The target is a DUF7205 domain-containing protein: MNDYRGTPLKEGDKVAIYWGYNSLETAIIHNIQGKVAKVRVQIKHHPRGAEPYIEEVLSKWKRGDCMVKLPD

The starting antibody Fv, with heavy (HC) and light (LC) chains each numbered sequentially: VH: QVQLVQSGAEVKKPGSSVKVSCKASGGTFSNYAIHWVRQAPGQGLEWMGGILPSYGIADYNQRFKGRVTITADESTSTAYMELSSLRSEDTAVYYCARTNYFDGDGTAFHYWGQGTLVTVSS VL: DIVMTQTPLSLSVTPGQPASISCRSSQSVQDSDGVDYLHWYLQKPGQSPQLLIYFDDTRASGVPDRFSGSGSGTDFTLKISRVEAEDVGVYYCMQNLQKPPTFGQGTKLEIK

Modelled complex:
């Protein structure tokens, strides 16, 4: 499985992934099934009247062309 | 190596029930989904249902309308499929199959049992 | 239910020649991220089905590179670049984007 630039990806790699809503998110490759992967994404929440918090979300199957490998 | 070993062939009368077992070896049983697929003689493949053994959550093809019950026993690494109110058209080979990843999103069936012939005749 | 339609239902191929099997779905089996939930299985005579290709174009472990999958959405093709005697059997496509998972009716490959 390769990222957008053709860089090989493996489980545990850090990536930037298009997450929609005009944003990229940092994620960790969780599981690879051929040319698709699930990633764990840390979503920052800023609820009105409460402290910000982080939620870890497991993605649907994502293609490598929506990702770029990041330095460890 | 992952292996799925099913119980032996059965001959049943119409109106009875059958329970087929599928013992998994060579891996962690509770981390993957087990599916049941049948094949009538000379016919294609039909999905019956599946189970997530770690959660005990089963899902079924509505075509069977509550005649199928799928369960799992983690202590023996064995899944079961029970089909009730048998009819002659239920004569088929029944396969269990396992995925390589646990989730609610579709993945391929990577490992298959040897099949269990169930014959329903009067 | 999503209906999967395979063509041809049967083909007879001279060893060393290519083969092509079509699978069409009644609805798209591609999700909003462009992932095709389409898988191919081979059932050799007297055997259980075995996975050949998953997510449209990924070969399963141990599957020779003469097998390839392609397509998207509703139209998919399995190709064998050079048919060998061990390739005899029935080929099935399956979708599992939507419940229930459904199979094509099968394509029987024979050696001429």
């Amino acid at each position: 499985m390769n990222d957008y630039r053709g860089t090989p990806l493996k489980e545990g790699d850090k990536v930037a992934i298009y997450w929609g809503y005009n944003s990229l998110e940092t994620a960790i490759i969780h599981n690879i099934q051929g040319k698709v992967a699930k990633v764990r994404v840390q979503i920052k929440h800023h609820p009105r009247g409460a402290e910000p918090y982080i939620e870890e979300v497991l993605s649907k199957w994502k293609r490598g062309d929506c990702m770029v490998k990041l330095p460890d | 190596q992952v292996q799925l070993v099913q119980s032996g062939a059965e001959v049943k009368k119409p109106g009875s029930s059958v329970k087929v077992s599928c013992k998994a070896s060579g891996g962690t049983f509770s981390n993957y989904a087990i599916h049941w697929v049948r094949q009538a003689p000379g016919q294609g493949l039909e999905w019956m249902g599946g189970i997530l053994p770690s959660y005990g959550i089963a899902d079924y093809n509505q075509r069977f309308k509550g005649r199928v019950t799928i369960t799992a026993d983690e202590s023996t690494s064995t899944a079961y499929m029970e089909l009730s109110s048998l009819r002659s058209e239920d004569t088929a080979v029944y396969y269990c199959a396992r995925t390589n990843y646990f989730d609610g999103d579709g993945t391929a069936f990577h490992y298959w049992g040897q099949g269990t012939l169930v014959t329903v005749s009067s | 239910d999503i209906v999967m339609t395979q063509t041809p239902l049967s083909l007879s191929v001279t060893p060393g020649q290519p083969a092509s099997i079509s699978c069409r779905s009644s609805q798209s089996v591609q999700d909003s991220d462009g992932v095709d939930y389409l898988h191919w299985y081979l059932q050799k005579p007297g055997q259980s089905p075995q996975l050949l290709i998953y997510f449209d174009d990924t070969r399963a472990s141990g599957v020779p590179d003469r097998f390839s999958g392609s397509g998207s959405g509703t139209d998919f093709t399995l190709k064998i670049s050079r048919v060998e005697a061990e390739d005899v059997g029935v080929y099935y496509c399956m979708q599992n984007l939507q419940k229930p998972p459904t199979f094509g009716q099968g394509t029987k490959l024979e050696i001429k």

Every structure here is a prediction, and every binding outcome is inferred from those structures rather than measured.

Trial 1 makes HC Y101L + LC D57Q + LC T58E. In the starting design, which is the first reference, HC Tyr101 hydrogen-bonds to target His30 and lies against target His30, Asn31, Lys38 and Trp61. LC Asp57 forms a salt bridge with target Lys35, and LC Thr58 rests on target Gly34. Predicted affinity falls sharply. The model cannot place the variant reliably, so its contacts are unknown. Losing the salt bridge may contribute, but the three swaps cannot be separated.

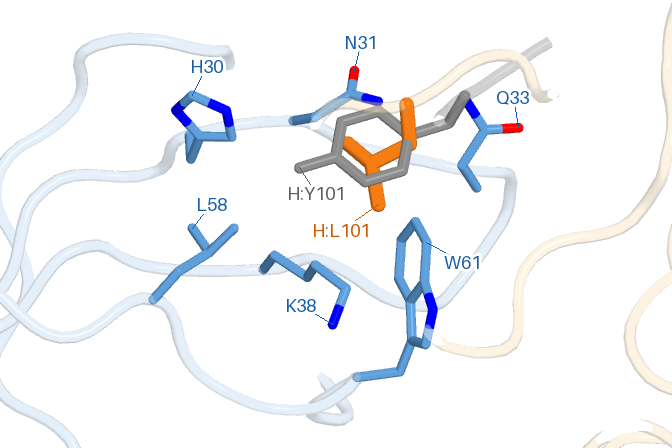
HC Y101L beside target His30, Asn31, Lys38 and Trp61, with the old side chain gray, the new one orange and target residues blue. Throughout, dashed lines are the polar contacts of just the one model drawn; a bond that most other predictions lack is treated as absent in the text.

Trial 2, HC Y101A, removes the same tyrosine's ring and its hydrogen bond to target His30. Predicted binding is essentially unchanged, and the reference stays. The alanine sits against target Gln33 and Trp61. Despite its many contacts, the large aromatic side chain appears dispensable here.

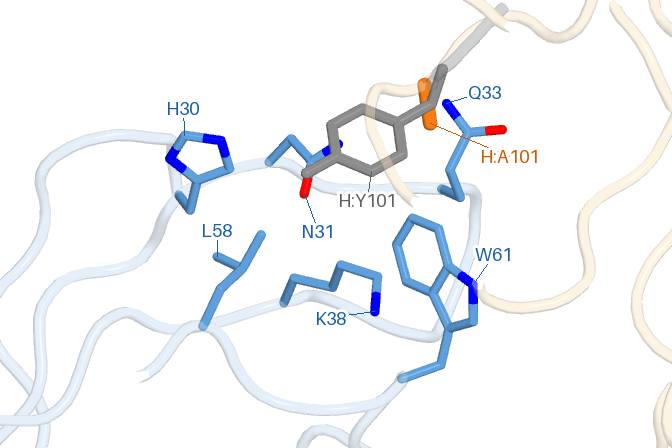
HC Y101A among target His30, Asn31, Gln33 and Trp61.

Trial 3 is HC G104S + LC G34E + LC T58S. HC Gly104 has no consistent contact, LC Gly34 makes a backbone hydrogen bond to target Arg63, and LC Thr58 rests on target Gly34. The calculation favors this set, which becomes the reference. LC Ser58 keeps the packing and adds a hydrogen bond to the backbone of target Lys35, while LC Tyr54 gains one to the backbone of target Gly34. These bonds may explain the gain, since LC Glu34 only grazes target Arg63 and HC Ser104 finds no stable partner.

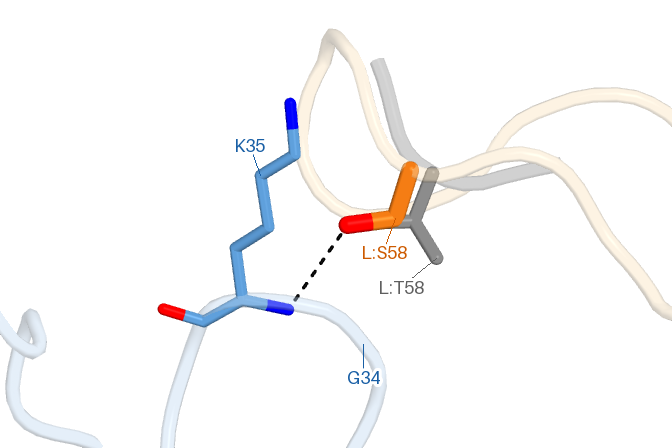
LC T58S next to target Gly34 and Lys35.

Trial 4, HC T107D, puts a charge in place of a threonine that leans on target Trp61. The swap is computed to be unfavorable and is dropped. The aspartate only brushes target Gln33 and Trp61. HC Tyr101 picks up target Leu58, but LC Tyr54 loses its packing with target Gly34, as does LC Phe55 with target Gln33. A carboxylate is costly to remove from water, and in this setting it seems to find no partner to repay that cost.

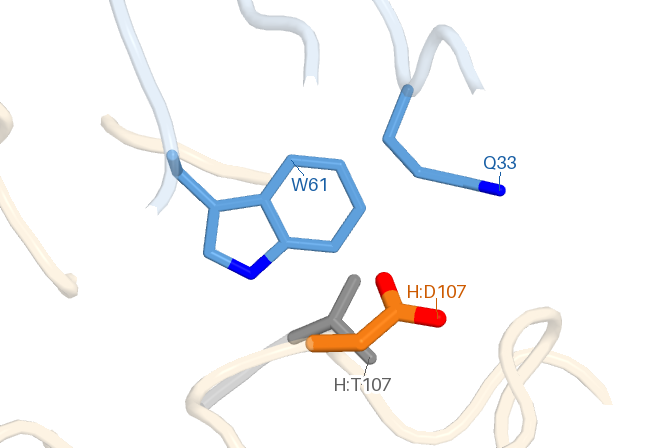
HC T107D with target Gln33 and Trp61.

Trial 5 combines HC G106L + LC F55L + LC S58Y. HC Gly106 has no lasting contact in this reference, LC Phe55 covers target Gln33, Val36 and Trp61, and LC Ser58 meets target Gly34 and the Lys35 backbone. By the model, the variant is far less likely to bind, and no trustworthy pose emerges. Leucine may cover the nonpolar patch less well than a ring, or tyrosine may crowd the target loop.

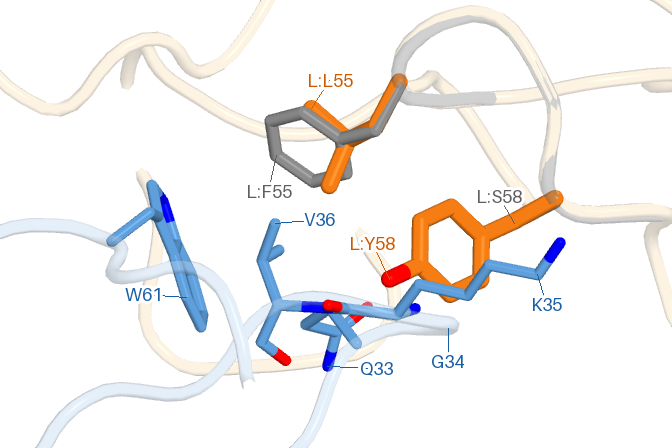
LC F55L + LC S58Y laid onto the reference pose, with target Gln33 through Val36 and Trp61.

Trial 6 makes HC G106V + HC H110T + LC D31V + LC Y37W. LC Tyr37 presses against target Trp61, which LC Asp31 just reaches. HC His110 skims target Gln33, and HC Gly106 has no regular partner. The swaps are predicted to weaken binding greatly, and the complex is left uncertain. An oversized ring beside target Trp61 is one possible cause among several.

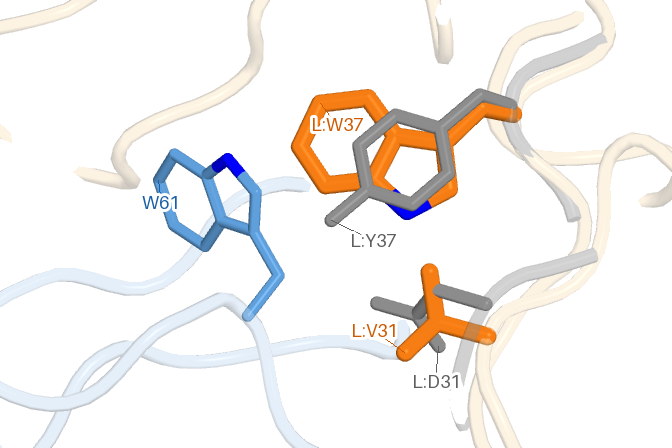
LC Y37W + LC D31V overlaid on the reference pose near target Trp61.

Trial 7 is LC E34H + Y37G + Y54K. LC Glu34 grazes target Arg63, LC Tyr37 contacts target Trp61, and the framework residue LC Tyr54 lies over target Gln33 and Gly34, bonding to the latter's backbone. The calculation strongly disfavors the set and gives no dependable pose. Two rings leave the interface, and the added lysine may be repelled by a site already rich in positive charge.

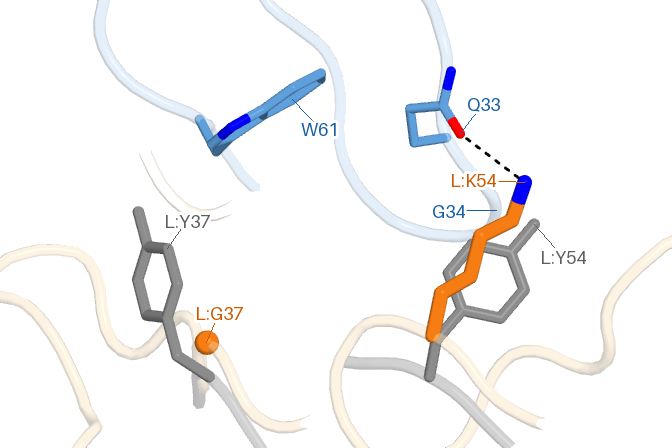
LC Y54K + LC Y37G with target Gln33, Gly34 and Trp61.

Trial 8 brings together HC Y101R + HC D105Q + HC G106Q + LC Y54R. HC Tyr101 spans target His30, Asn31, Lys38 and Trp61, HC Asp105 pairs with target Lys38, HC Gly106 is unengaged, and LC Tyr54 covers target Gln33 and Gly34. Predicted affinity falls steeply, with no reliable binding geometry. Removing an acid while adding two arginines plausibly works against this basic surface.

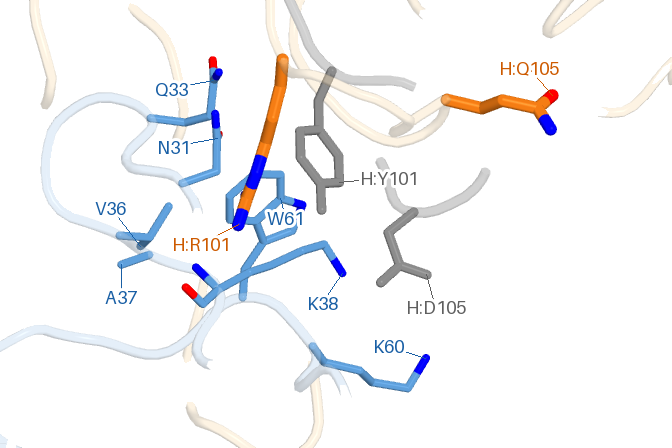
HC Y101R + HC D105Q laid onto the reference pose, near target Asn31, Lys38, Lys60 and Trp61.

Trial 9 makes HC Y101L + HC D105S + LC D33Y + LC F55P. Along with the tyrosine at target His30, it replaces HC Asp105 and LC Asp33, salt-bridged to target Lys38 and Lys62 respectively, and the ring over target Gln33, Val36 and Trp61. This is computed to be highly unfavorable. No contacts can be assigned with confidence, but two lost charge pairs and a proline that restricts the backbone are all plausible costs.

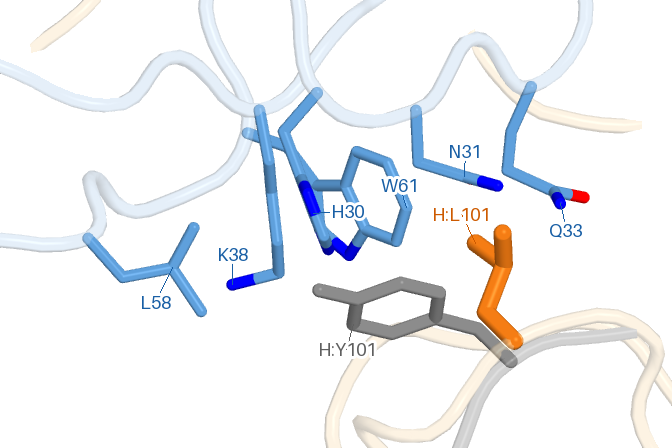
HC Y101L overlaid on the reference pose, with target His30, Asn31, Lys38 and Trp61.

Trial 10 is HC A58T + Y101S + F102K. Of the old residues only HC Tyr101 engages the target steadily, at His30, Asn31, Lys38 and Trp61. Predicted affinity rises, and all three swaps enter the reference. HC Ser101 hydrogen-bonds to target Asn31 and touches target Gln33, HC Lys102 just reaches target Asn31, and HC Thr58 makes no lasting contact. The unchanged HC Asp103 now bonds to target His30 and Asn31 and lies against target Lys38. The loop seems to settle into a better polar network. A smaller side chain at HC 101 is probably not the whole reason, because alanine there was neutral.

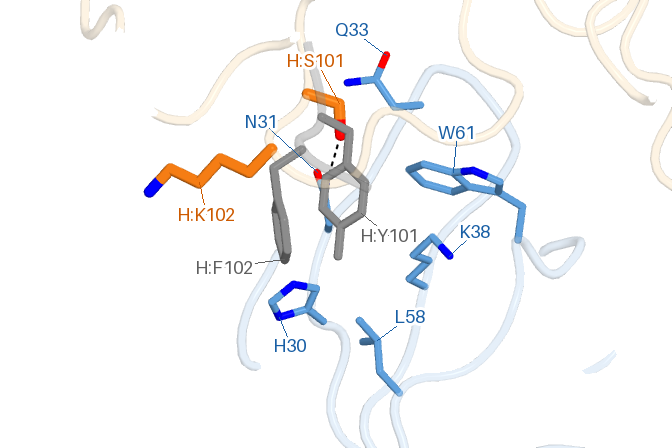
HC Y101S + HC F102K near target His30, Asn31, Gln33 and Lys38.

Trial 11, HC T107A + LC Y37L + LC F55K, replaces three residues that all contact target Trp61, with LC Phe55 also covering target Gln33 and Val36. The model rates the variant much less likely to bind and cannot settle on a pose. The likely cost is a thinner nonpolar lining around the target tryptophan, with a charge introduced beside it.

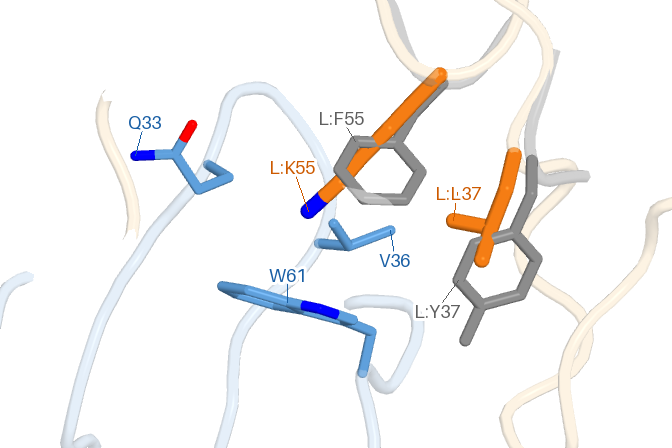
LC F55K + LC Y37L laid onto the reference pose, with target Gln33, Val36 and Trp61.

Trial 12 makes HC N100Y + HC D103V + LC S58W. HC Asn100 has a backbone hydrogen bond to target Gln33. HC Asp103 bonds to target His30 and Asn31 and touches target Lys38 and Trp61, while LC Ser58 bonds to the target Lys35 backbone. The set is heavily disfavored by the calculation, and its placement is unresolved. Valine cannot supply the aspartate's hydrogen bonds, and the two new rings may not fit.

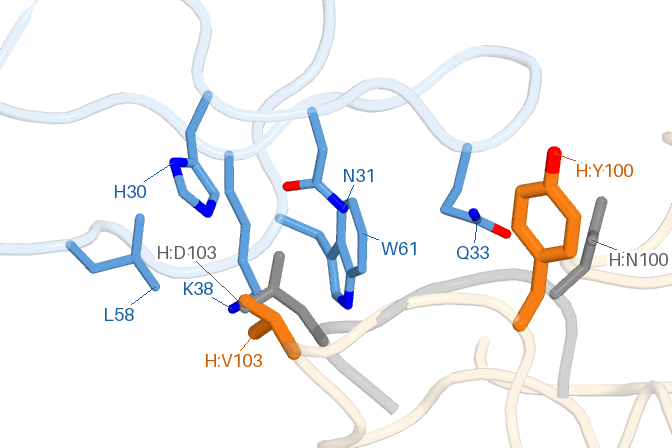
HC D103V + HC N100Y beside target His30, Asn31, Gln33 and Lys38.

Trial 13 is the single swap LC V35Y, at a valine nestled among target Val36, Trp61, Lys62 and Arg63. Binding is predicted to weaken severely, with no credible pose. Here the loss belongs to one position. The space probably suits a compact nonpolar side chain and cannot take a tyrosine.

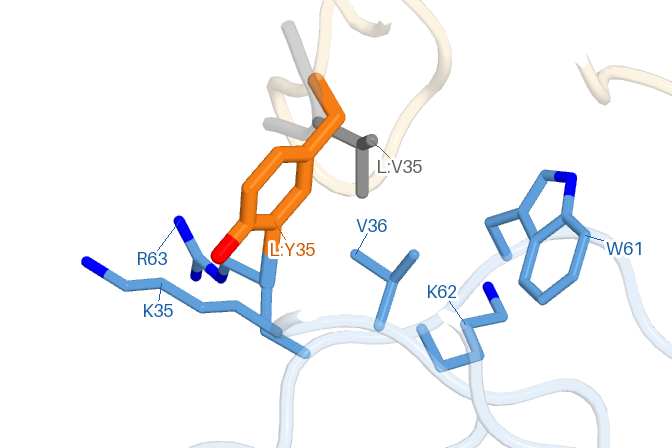
LC V35Y among target Val36, Trp61, Lys62 and Arg63.

Trial 14 combines HC T107D + LC Y54N + LC D56E + LC P101Y. HC Thr107 leans on target Trp61, LC Tyr54 covers target Gln33 and Gly34, and LC Asp56 and LC Pro101 have no stable contacts. The combination is computed to be favorable and becomes the reference.

HC Asp107 and LC Asn54 both hydrogen-bond to target Gln33, and HC Ser101 shifts its bond there from target Asn31, which also loses its bond to HC Asp103. LC Glu56, one carbon longer than aspartate, forms a salt bridge with target Lys35, while LC Tyr101 finds no partner. HC T107D was disfavored alone, so either its new neighbors make it useful or the other swaps outweigh its cost.

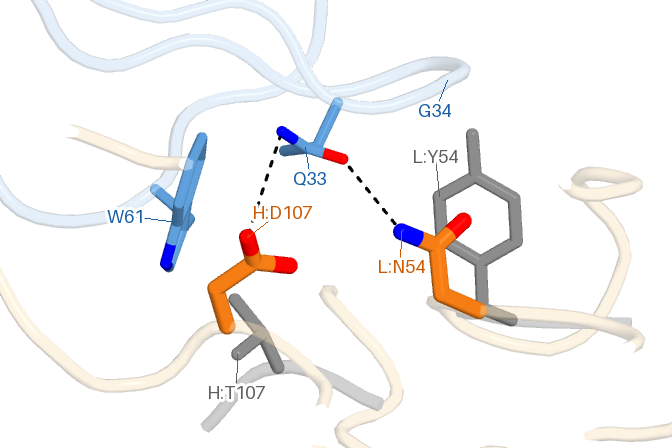
LC Y54N + HC T107D with target Gln33, Gly34 and Trp61.

Trial 15 is HC N100Y + S101R + D107A. All three old residues hydrogen-bond to target Gln33, and HC Ser101 also lies against target Asn31 and Trp61. Predicted affinity falls, so the reference stands. HC Tyr100 and HC Ala107 only brush target Gln33, HC His110 loses its bond to that residue, and HC Asp103 loses a salt bridge to target Arg40. New salt bridges join HC Arg101 to target Glu11 and LC Glu34 to target Arg63, but they apparently cannot replace the lost network.

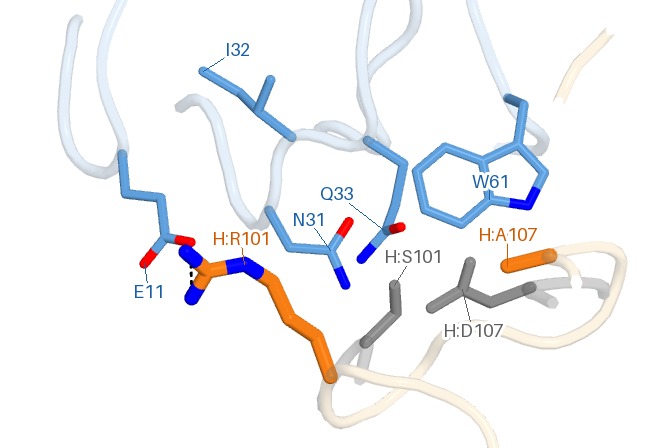
HC S101R + HC D107A near target Glu11, Asn31, Gln33 and Trp61.

Trial 16, HC G106M, adds a long, flexible side chain where glycine lightly touches target Trp61. The swap is predicted to strengthen binding and is carried forward. Methionine touches that tryptophan just as lightly, so its own contacts do not explain the gain. The neighboring HC Asp105 regains a salt bridge with target Lys38, which suggests an effect on loop shape. The result also cautions against blaming bulk at HC 106 for trials 5, 6 and 8.

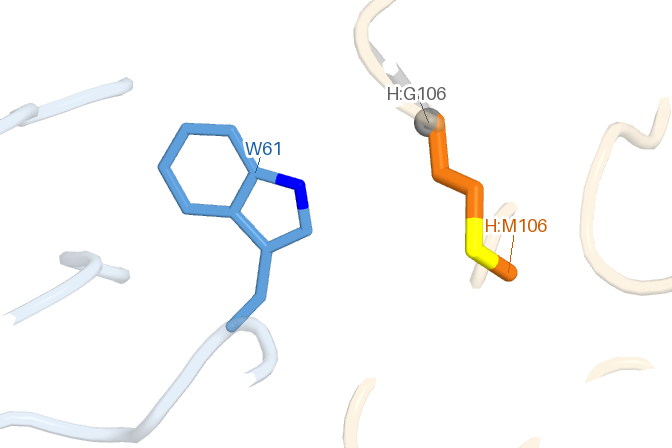
HC G106M beside target Trp61.

Trial 17 makes HC N100D + HC S101G + LC F55L. Both HC residues hydrogen-bond to target Gln33, and LC Phe55 spans target Gln33, Val36 and Trp61. The calculation disfavors the variant by a wide margin. LC Leu55 keeps only target Trp61, and the two HC positions retain only glancing contacts. HC Ser104 and HC Asp105 gain hydrogen bonds to target Lys38, but the loop loses others to target His30, Asn31 and Trp61. Reduced packing and a rearranged loop may both contribute.

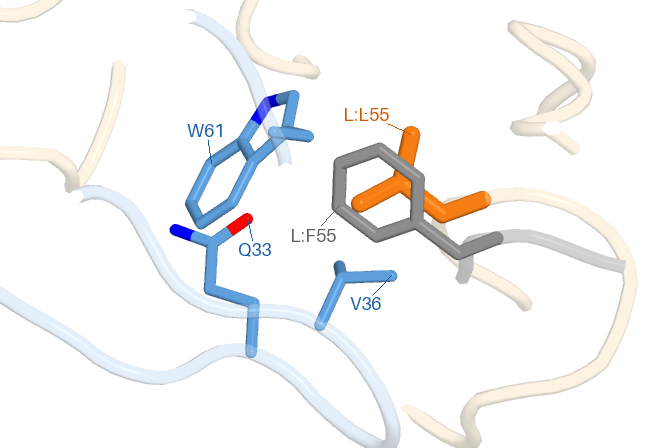
LC F55L with target Gln33, Val36 and Trp61.

Trial 18 is HC N100S + HC D107Y + LC D31N + LC F55Y. HC Asn100 and HC Asp107 contact target Gln33, LC Asp31 skims target Lys60 and Trp61, and LC Phe55 covers target Gln33, Val36 and Trp61. By the model, binding becomes far less likely, and no pose is well supported. Two tyrosines may crowd target Gln33, and removing two acids may lessen attraction to the basic site.

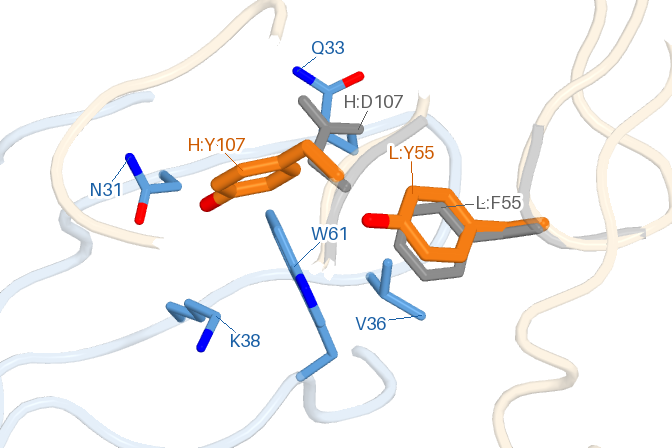
LC F55Y + HC D107Y overlaid on the reference pose, with target Gln33, Val36 and Trp61.

The best design overall is the reference from trial 16: VH: QVQLVQSGAEVKKPGSSVKVSCKASGGTFSNYAIHWVRQAPGQGLEWMGGILPSYGITDYNQRFKGRVTITADESTSTAYMELSSLRSEDTAVYYCARTNSKDSDMDAFHYWGQGTLVTVSS VL: DIVMTQTPLSLSVTPGQPASISCRSSQSVQDSDEVDYLHWYLQKPGQSPQLLINFEDSRASGVPDRFSGSGSGTDFTLKISRVEAEDVGVYYCMQNLQKPYTFGQGTKLEIK

It carries HC A58T + Y101S + F102K + G104S + G106M + T107D and LC G34E + Y54N + D56E + T58S + P101Y. Its predicted binding is far stronger than that of the start, and its interface is modelled with confidence.

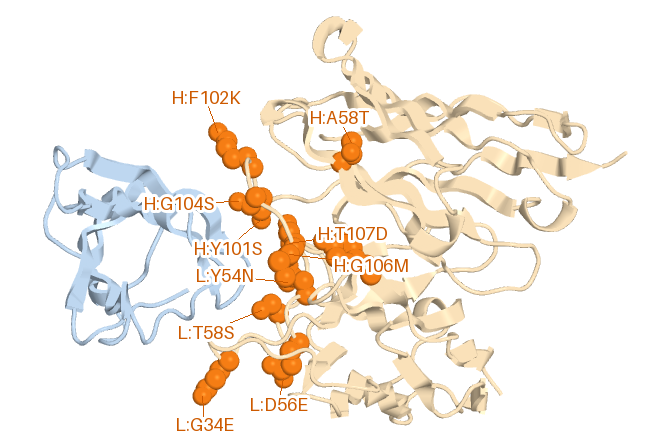
The whole final complex, with the target pale blue, the binder pale orange and side chains that differ from the start as orange spheres.

The predictions favor close nonpolar packing around target Trp61 and Val36, supplied by a compact LC Val35 and the rings of LC Tyr37 and LC Phe55. Tyrosine at LC 35 is strongly disfavored on its own. Every variant that changes either ring is strongly disfavored too, though always alongside other swaps.

At target His30, Asn31 and Gln33, the model favors mostly short hydrogen-bonding side chains: HC Ser101, Asp103 and Ser104, and LC Asn54. HC Asp107, HC His110 and backbone bonds at HC Asn100 and Lys102 complete this network, and HC Met106 seems to help indirectly.

Around these contacts, the predictions favor acids facing the target's bases: HC Asp103 at target Arg40, HC Asp105 at target Lys38, LC Asp33 at target Lys62, and LC Glu56 and Asp57 at target Lys35. They argue against removing those acids, placing positive charge at LC 54 or 55, or putting large rings at LC 58, HC 100 or HC 107, although these cautions rest on combined swaps.